# Designing a minibinder against a bacterial fermentation/respiration switch protein

The starting design is a 69-residue minibinder with four strands and a short helix. Its fourth strand pairs with a strand of the target, the fermentation/respiration switch protein.

Target sequence: MLQHLANVPWVDHTRVAAFGFRFGANIAVRLGYLESQRLKAVACLGPVVHGLLVDPLHQGRVPEMYLDVLASRLGMHDASDDALRVELNRYSLKVQGLLGRRCPTPMLSGFWKDDPFSPEEESRLITSSSSDGKLLEIPFNPVYRNFDHALRQIARWISHRFS

Starting binder: SSSSFFILNEPSDPSKPARLALIRDEEDGIRLRVALFPTPLFSVLLFTPDDGSPPPGEEEEVSFEELFD

The predicted pose of the binder on its target:
């Protein structure tokens, strides 16, 4: 990913920050560990990096129909539920041995109350692993009415990291 | 006092995987360039500082939600 950025005109590949929403945050945080010498910061909103991936249906956090969506996105349309659950477990950044270890990349993670996919503990796992973590509580579900406000706070934080 | 968010299209080169966008917030002085890299699972945004140089293509103002569609 980052080596492809060197081929994109108009982009300063020497000062880069990554942002991900939901499963995109899994990729962004992973980049924070693997490319810490190139990334200035990582930001997340409603991240899916561990908890949902190791216990997707426990206590009704994720309706079973979302397993079918994830199977489609992974190209596992014919996989058994057990095969899908094994694959989801492998996407956990904690299972991969990354989250829980100190990451030198500054990391921000935003969450909101009653998010069934990404409770506060998911964001705290990210920020406590970063050498310079920032936890951001969003007052409302950003998908429905406050997405621009959440992104402005994230963009402001990222801008400070380039200074 | 509002942020503007633009998609930068390169219609003559369909082989390029990244879409480019610009975030401006004049009130806070925020100027960030954004590269959207789709992946097999989900998209990731890469931000870089904006030095004011002109973009390589046409600008089209979009909401941030539209980048994830």
């Amino acid at each position: 990913m980052l080596q492809h950025l060197a081929n994109v005109p108009w982009v300063d590949h020497t000062r880069v920050a990554a942002f991900g929403f939901r499963f995109g945050a899994n990729i962004a945080v992973r980049l924070g560990y693997l490319e810490s010498q190139r990334l200035k910061a990582v930001a997340c909103l409603g991240p899916v990096v561990h908890g949902l991936l190791v216990d997707p249906l426990h206590q009704g956090r994720v309706p079973e129909m979302y397993l079918d969506v994830l199977a489609s996105r992974l190209g596992m349309h014919d996989a058994s539920d057990d095969a899908l659950r094994v694959e989801l477990n492998r996407y956990s950044l904690k299972v991969q041995g990354l989250l829980g270890r100190r990451c030198p990349t500054p990391m921000l993670s935003g969450f909101w109350k009653d998010d069934p996919f990404s409770p506060e503990e998911e964001s705290r796992l990210i920020t406590s692993s970063s050498s310079d973590g920032k936890l951001l509580e969003i007052p409302f579900n950003p998908v429905y009415r406050n997405f621009d406000h959440a992104l402005r706070q994230i963009a402001r934080w990222i801008s400070h990291r380039f200074s | 006092s509002s942020s503007s968010f633009f998609i930068l299209n390169e219609p003559s080169d369909p082989s390029k995987p990244a879409r480019l966008a610009l975030i401006r917030d004049e009130e806070d002085g925020i100027r960030l360039r954004v590269a959207l890299f789709p992946t097999p699972l989900f998209s990731v945004l890469l931000f870089t500082p904006d030095d004011g140089s002109p973009p390589p293509g046409e600008e089209e103002e979009v909401s941030f939600e539209e980048l994830f569609d």

Binder L45 and F47 form backbone hydrogen bonds with target F19 and A17. Several binder side chains surround target W10, while the binder's helix rests against target F19, F21, F147 and L151.

All structures and outcomes here come from computation, with no assay behind them. Each trial modifies the running best, and substituted positions always belong to the binder.

## Trial 1: D28Q+I30N+L45I

D28 forms a salt bridge with target R156, I30 touches target A155 and R156, and L45 lies against target F19. The substitutions are predicted to destabilize the complex. No reliable pose emerges; losing both a charge pair and a nonpolar contact may be responsible.

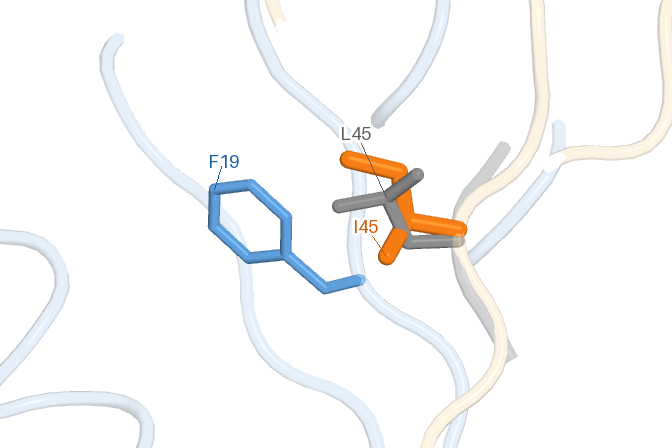
L45I beside target F19, with the old side chain gray, the new one orange and target residues blue. Each close-up shows one of several predicted models, with close polar atoms joined by dashes; the description keeps to bonds found in a majority of the models.

## Trial 2: L45G+L46I

L45 pairs with target F19, and L46 nestles among target L2, L5, V16 and A18. The target is expected to be bound about as well as by the running best, which stays. I46 keeps those partners and G45 keeps the backbone hydrogen bond, suggesting that strand pairing matters more than the side chain at 45.

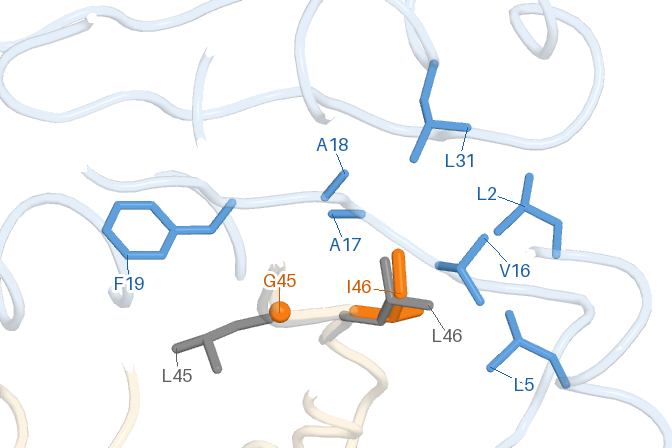
L45G+L46I with target L2, L5, V16, A18 and F19.

## Trial 3: D25N+L45F+P49S

D25 grazes target R152, L45 contacts target F19, and P49 meets target R15 and F162. The variant is predicted to show weaker binding than the running best. Its placement is uncertain, but phenylalanine might crowd the paired strands, or serine might loosen the loop.

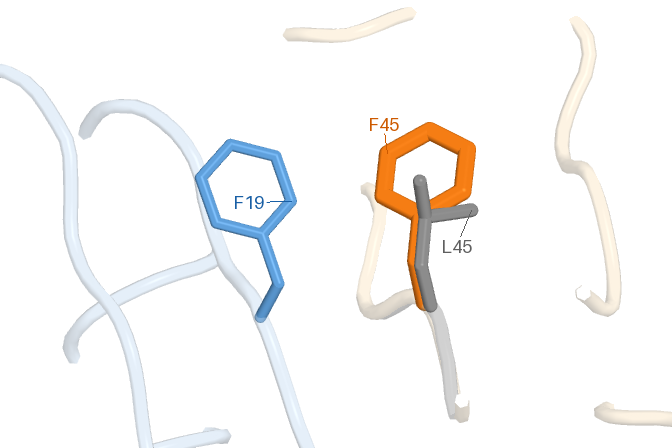
L45F beside target F19.

## Trial 4: R33M+E65I+F68D

R33 lies on target W10 and hydrogen-bonds to its backbone, E65 touches target F147, and F68 contacts target F19 and F21. With these substitutions, predicted binding is weakened. There is no dependable pose, though methionine cannot replace arginine's hydrogen bond and aspartate seems ill-suited to an aromatic patch.

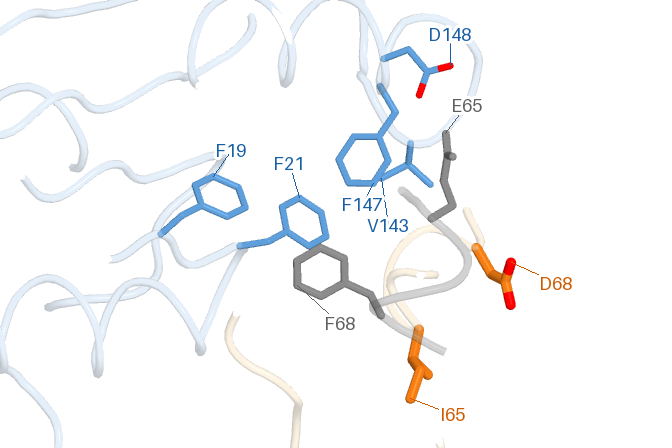
E65I+F68D overlaid on the earlier pose, near target F19, F21 and F147.

## Trial 5: L32F+L41M+F64L

L32 contacts target A155, I158 and F162; L41 meets target L74 and Y91; F64 touches target F19, F147 and L151. Predicted affinity is essentially unaltered, so nothing is kept. F32 adds target S159, M41 shifts to target F23, R73 and L74, and L64 retains only target L151. These nonpolar exchanges may be tolerated individually or may offset one another.

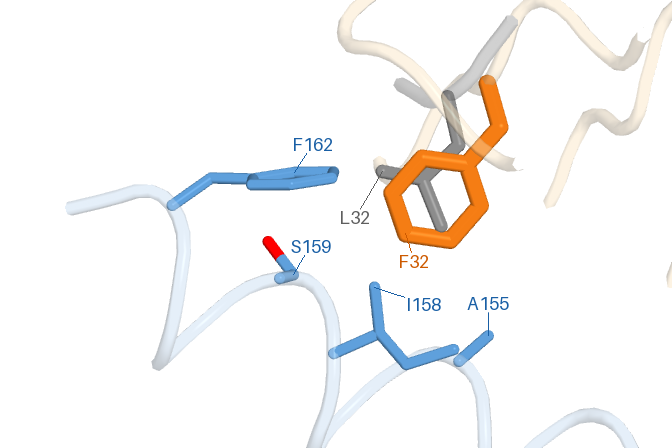
L32F among target A155, I158, S159 and F162.

## Trial 6: T48V+P54F+F68W

T48 contacts target V11, D12 and V16, P54 skims target W10, and F68 rests on target F19 and F21. The modelled interaction is weaker than that of the running best. No clear pose is found; the lost hydroxyl at 48 and the added bulk elsewhere are both possible causes.

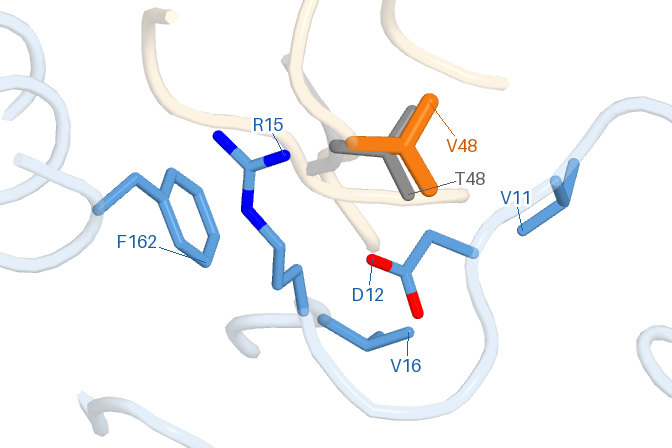
T48V near target V11, D12 and V16.

## Trial 7: F42G+S43T+F68L

F42 lies against target F23 and R73, S43 brushes target G24, and F68 contacts target F19 and F21. The combination is predicted to stabilize the complex greatly and becomes the running best.

G42 makes only glancing contacts, T43 lightly touches target F19, G20, F21 and G24, and L68 keeps target F21. Added packing does not explain the gain. Removing bulky rings may let the binder settle better, but no single substitution can be credited.

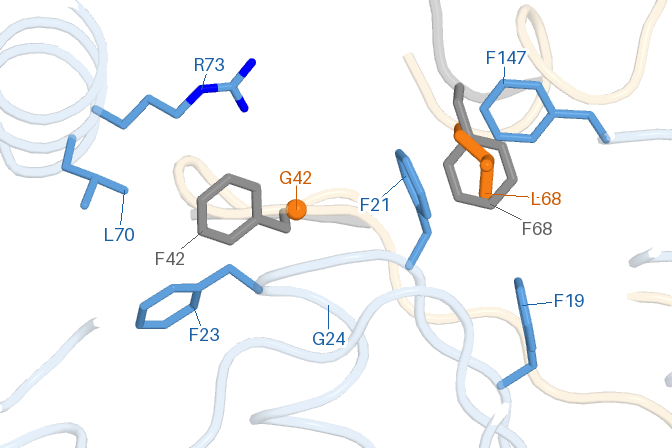
F42G+F68L with target F19, F21, F23, G24 and R73.

## Trial 8: A18Y+F47I

A18 hardly reaches target H4. F47 pairs with target A17 and contacts target F19, I158 and F162. The target is expected to be bound better, and both substitutions carry forward.

Y18 now rests on target V8, while I47 keeps the backbone bond and target I158. Tyrosine may add useful surface, and β-branched isoleucine generally suits a strand.

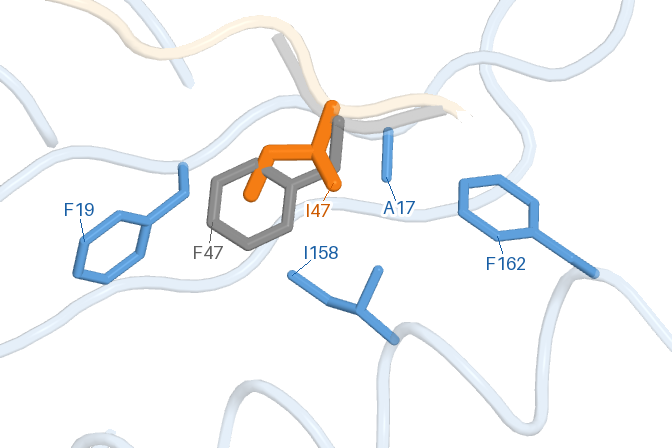
F47I with target A17, F19, I158 and F162.

## Trial 9: E27D+R31T+L41F

E27 forms a salt bridge with target R152, and R31 has no lasting contact. L41 now touches target F23, I27 and Y91, with a backbone hydrogen bond to target R73. The variant is predicted to show stronger binding and becomes the running best.

Neither D27 nor T31 engages the target steadily, while F41 sits among target F23, L74 and Y91. Binder S3 and I23 gain target L151, and binder L68 gains target F147, so the benefit may reflect a broader adjustment.

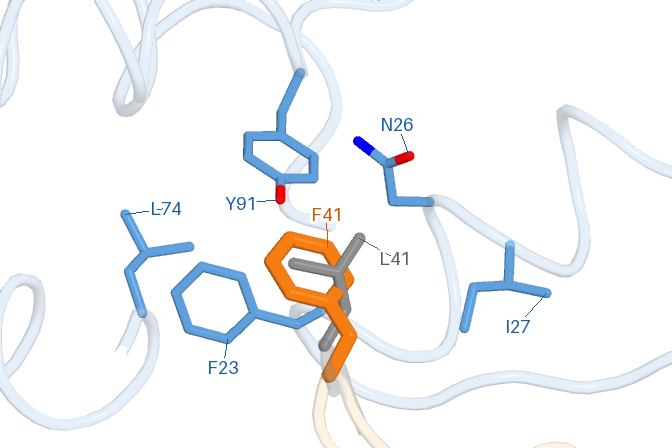
L41F among target F23, I27, L74 and Y91.

## Trial 10: D28E+L46I+T48V

D28 bridges to target R152 and R156. L46 contacts target M1, L2, L5, V16 and A18, and T48 touches target D12 and V16. Introducing these substitutions weakens predicted binding.

E28 loses both salt bridges, I46 keeps only target A18, and V48 only target V16. Several contacts with target W10 also disappear, suggesting that the interface loosens widely.

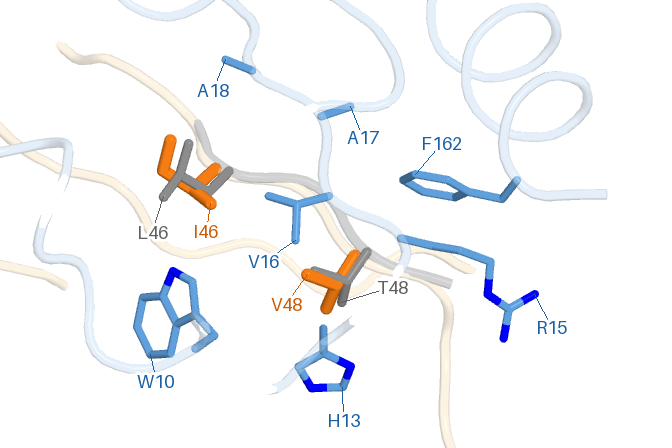
L46I+T48V near target W10, V16, A17 and A18.

## Trial 11: I30V+G42E+L45E

I30 touches target R156 and S159, G42 has no stable contact, and L45 pairs with target F19. Predicted affinity is severely compromised. No trustworthy pose results, but placing two carboxylates along a largely nonpolar interface is plausibly costly.

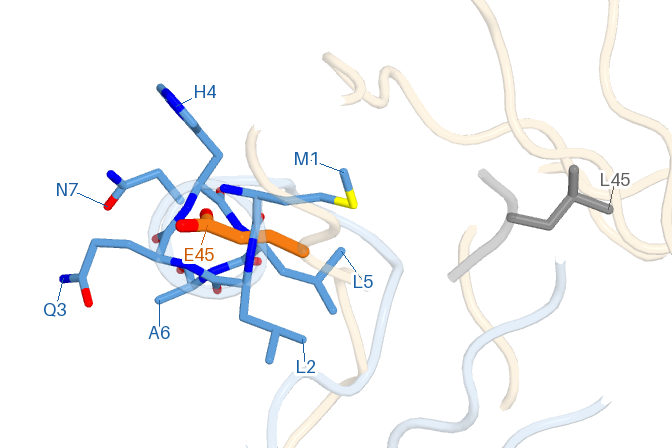
L45E overlaid on the earlier pose, near target M1, L2, H4 and L5.

## Trial 12: R33N+L68M+D69K

R33 holds target W10, L68 contacts target F19, F21 and F147, and D69 has no steady partner. The computed interaction is far weaker than that of the running best.

The binder adopts a different pose: N33 and K69 make no persistent contact, and M68 moves to target A155 and I158. Losing arginine's hold on target W10 may contribute.

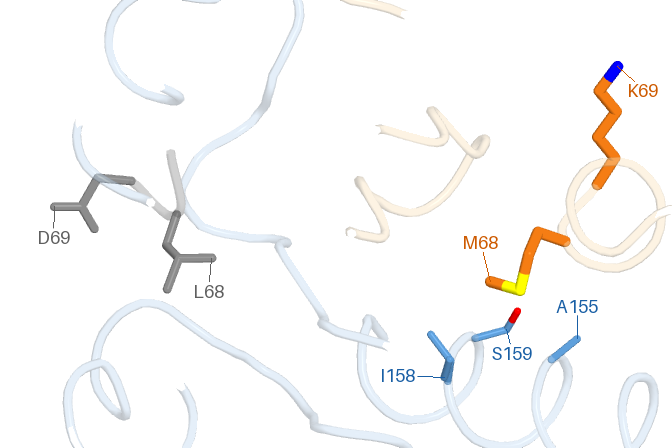
L68M+D69K with the binders superimposed, near target A155, I158 and S159.

## Trial 13: G42T+E65H

G42 has no regular partner, while E65 forms a salt bridge with target R145 and touches target F147. The pair is predicted to destabilize the complex sharply. The pose is unresolved; histidine probably forfeits the salt bridge, and threonine may fit poorly where glycine sat.

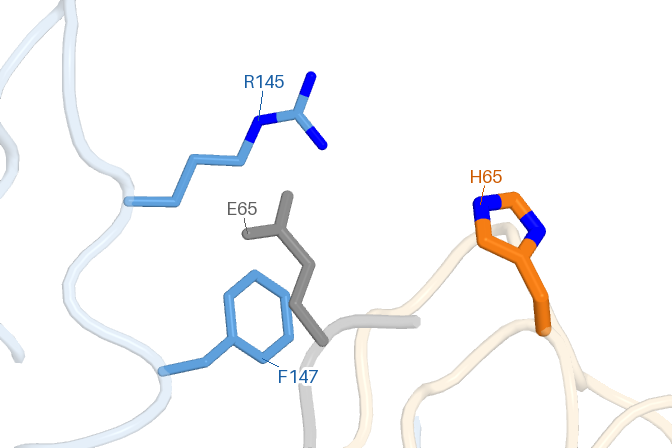
E65H overlaid on the earlier pose, beside target R145 and F147.

## Trial 14: S3K+P56L

S3 contacts target L151 and R152, and P56 lies on target W10. The target is expected to be bound less well. K3 disengages, perhaps repelled by the arginine. L56 keeps target W10, but neighboring binder P55 loses it.

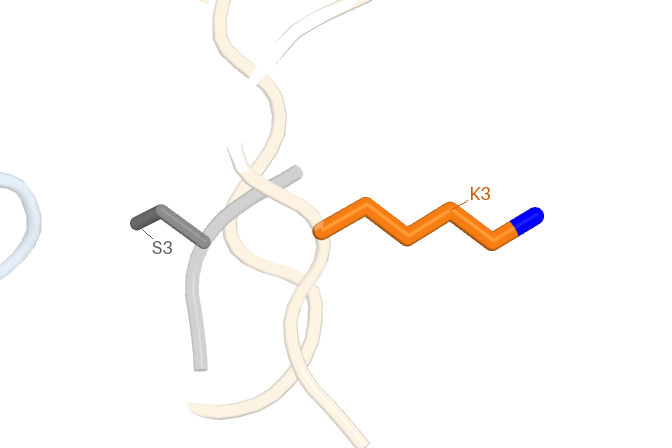
S3K with the binders superimposed and no target residue close enough to draw.

## Trial 15: S4V+P49Y

S4 just reaches target L151, and P49 contacts target R15 and F162. The variant is expected to show weaker binding than the running best. V4 has no steady partner, whereas Y49 adds target D12 and a backbone hydrogen bond with target R15. These contacts do not explain the decline, though proline's rigidity may matter.

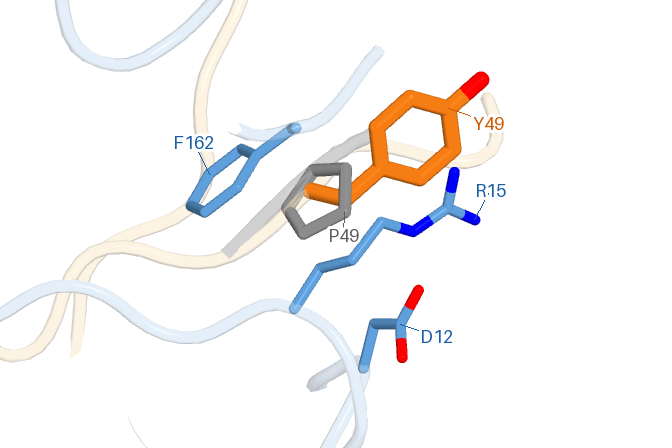
P49Y with target D12, R15 and F162.

## Trial 16: D28E+L46I+T48S

D28 pairs with target R152 and R156, L46 fills the pocket around target L5 and V16, and T48 touches target D12 and V16. Predicted binding is left essentially unchanged, and the running best stays.

E28 keeps its bridge to target R156, I46 retains most partners, and S48 hydrogen-bonds to the backbone of target D12. Only position 48 differs from trial 10, so the predictions favor serine over valine here, probably because of its hydroxyl.

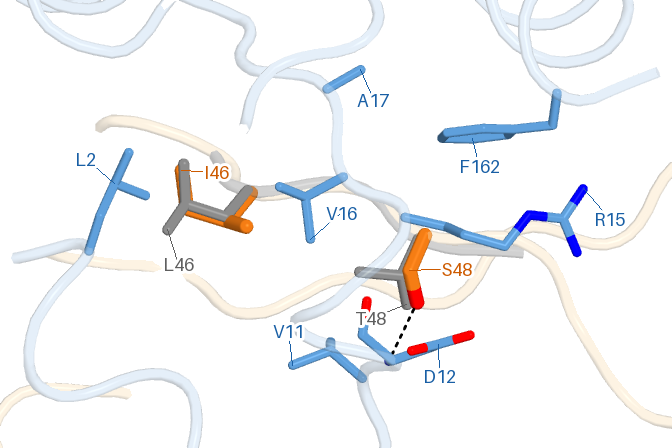
L46I+T48S near target L2, V11, D12 and V16.

## Trial 17: Y18G+L20I+F41L

Y18 rests on target V8, L20 skims target V8 through V11, and F41 contacts target F23, L74 and Y91. Predicted affinity is compromised. L41 keeps the same partners and I20 meets target W10, but G18 loses contact and binder L8 leaves target W10. The missing tyrosine is a plausible contributor.

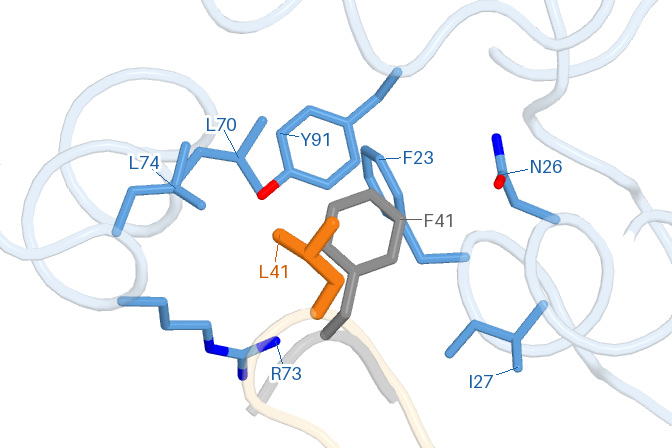
F41L among target F23, L74 and Y91.

## Trial 18: Y18H+P49F

Y18 touches target V8, and P49 meets target R15 and F162. The modelled interaction is weaker than that of the running best. Both replacements keep these partners, and F49 adds a backbone hydrogen bond with target R15. However, binder S3 and I23 lose target L151, and binder L68 loses target F147, so the cost may be indirect.

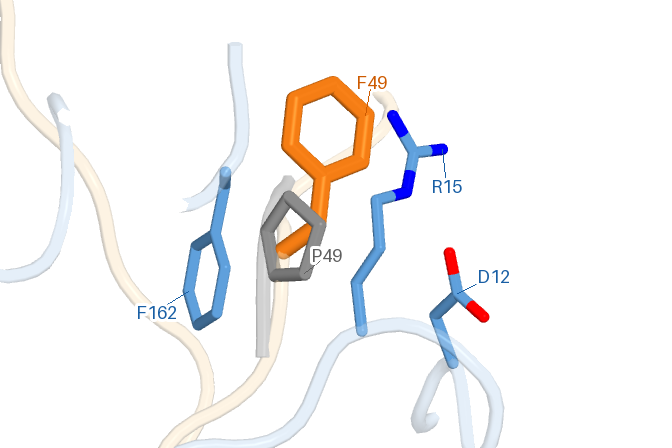
P49F with target D12, R15 and F162.

## Trial 19: S3E+F41L+L68I

S3 touches target L151 and R152; F41 contacts target F23, L74 and Y91; L68 meets target F19, F21 and F147. Predicted complex stability is about the same, so the running best stays.

E3 and L41 keep their partners and add hydrogen bonds involving target R152 and R73, respectively, while I68 retains only target F21. Gains and losses may balance.

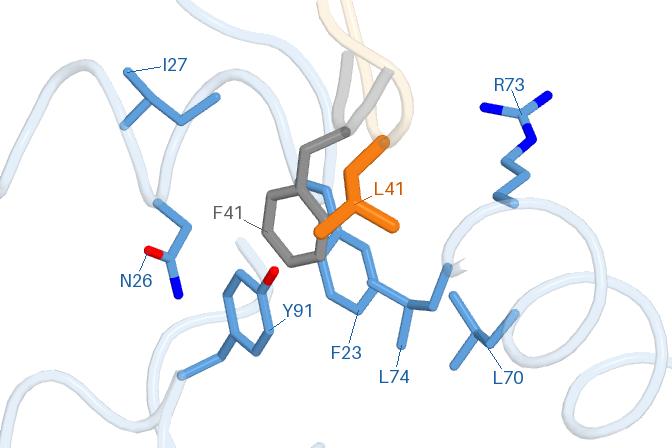
F41L near target F23, R73, L74 and Y91.

## What the target wants from a binder

The overall best comes from trial 9 and carries A18Y+E27D+R31T+L41F+F42G+S43T+F47I+F68L. Its modelled interface is confident, and its predicted binding is far better than that of the start.

Final binder: SSSSFFILNEPSDPSKPYRLALIRDEDDGITLRVALFPTPFGTVLLITPDDGSPPPGEEEEVSFEELLD

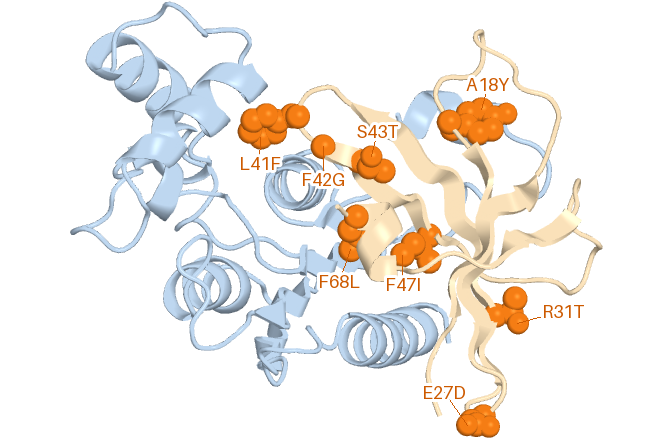
The final complex, with the target pale blue, the binder pale orange and side chains that differ from the start as orange spheres.

The predictions favor a binder strand that pairs through positions 45 and 47 with target F19 and A17. Around it, they favor leucine or isoleucine at 46, isoleucine at 47, a small hydroxyl-bearing residue at 48 and glycine at 42. Nonpolar side chains suit binder 32, 41, 64 and 68, with either phenylalanine or leucine workable at 41.

At the edges, the favored design keeps binder Y18 on target V8, R33 on target W10, and P49 by target R15 and F162. Acidic binder residues 25 and 28 meet target R152, with 28 also reaching R156, and binder E65 meets target R145.

The predictions argue against charges at binder 42, 45 or 68, lysine at 3, valine at 48, and replacing Y18, R33, P49 or E65. Most of these warnings come from combined substitutions, so they remain inferences about the individual positions.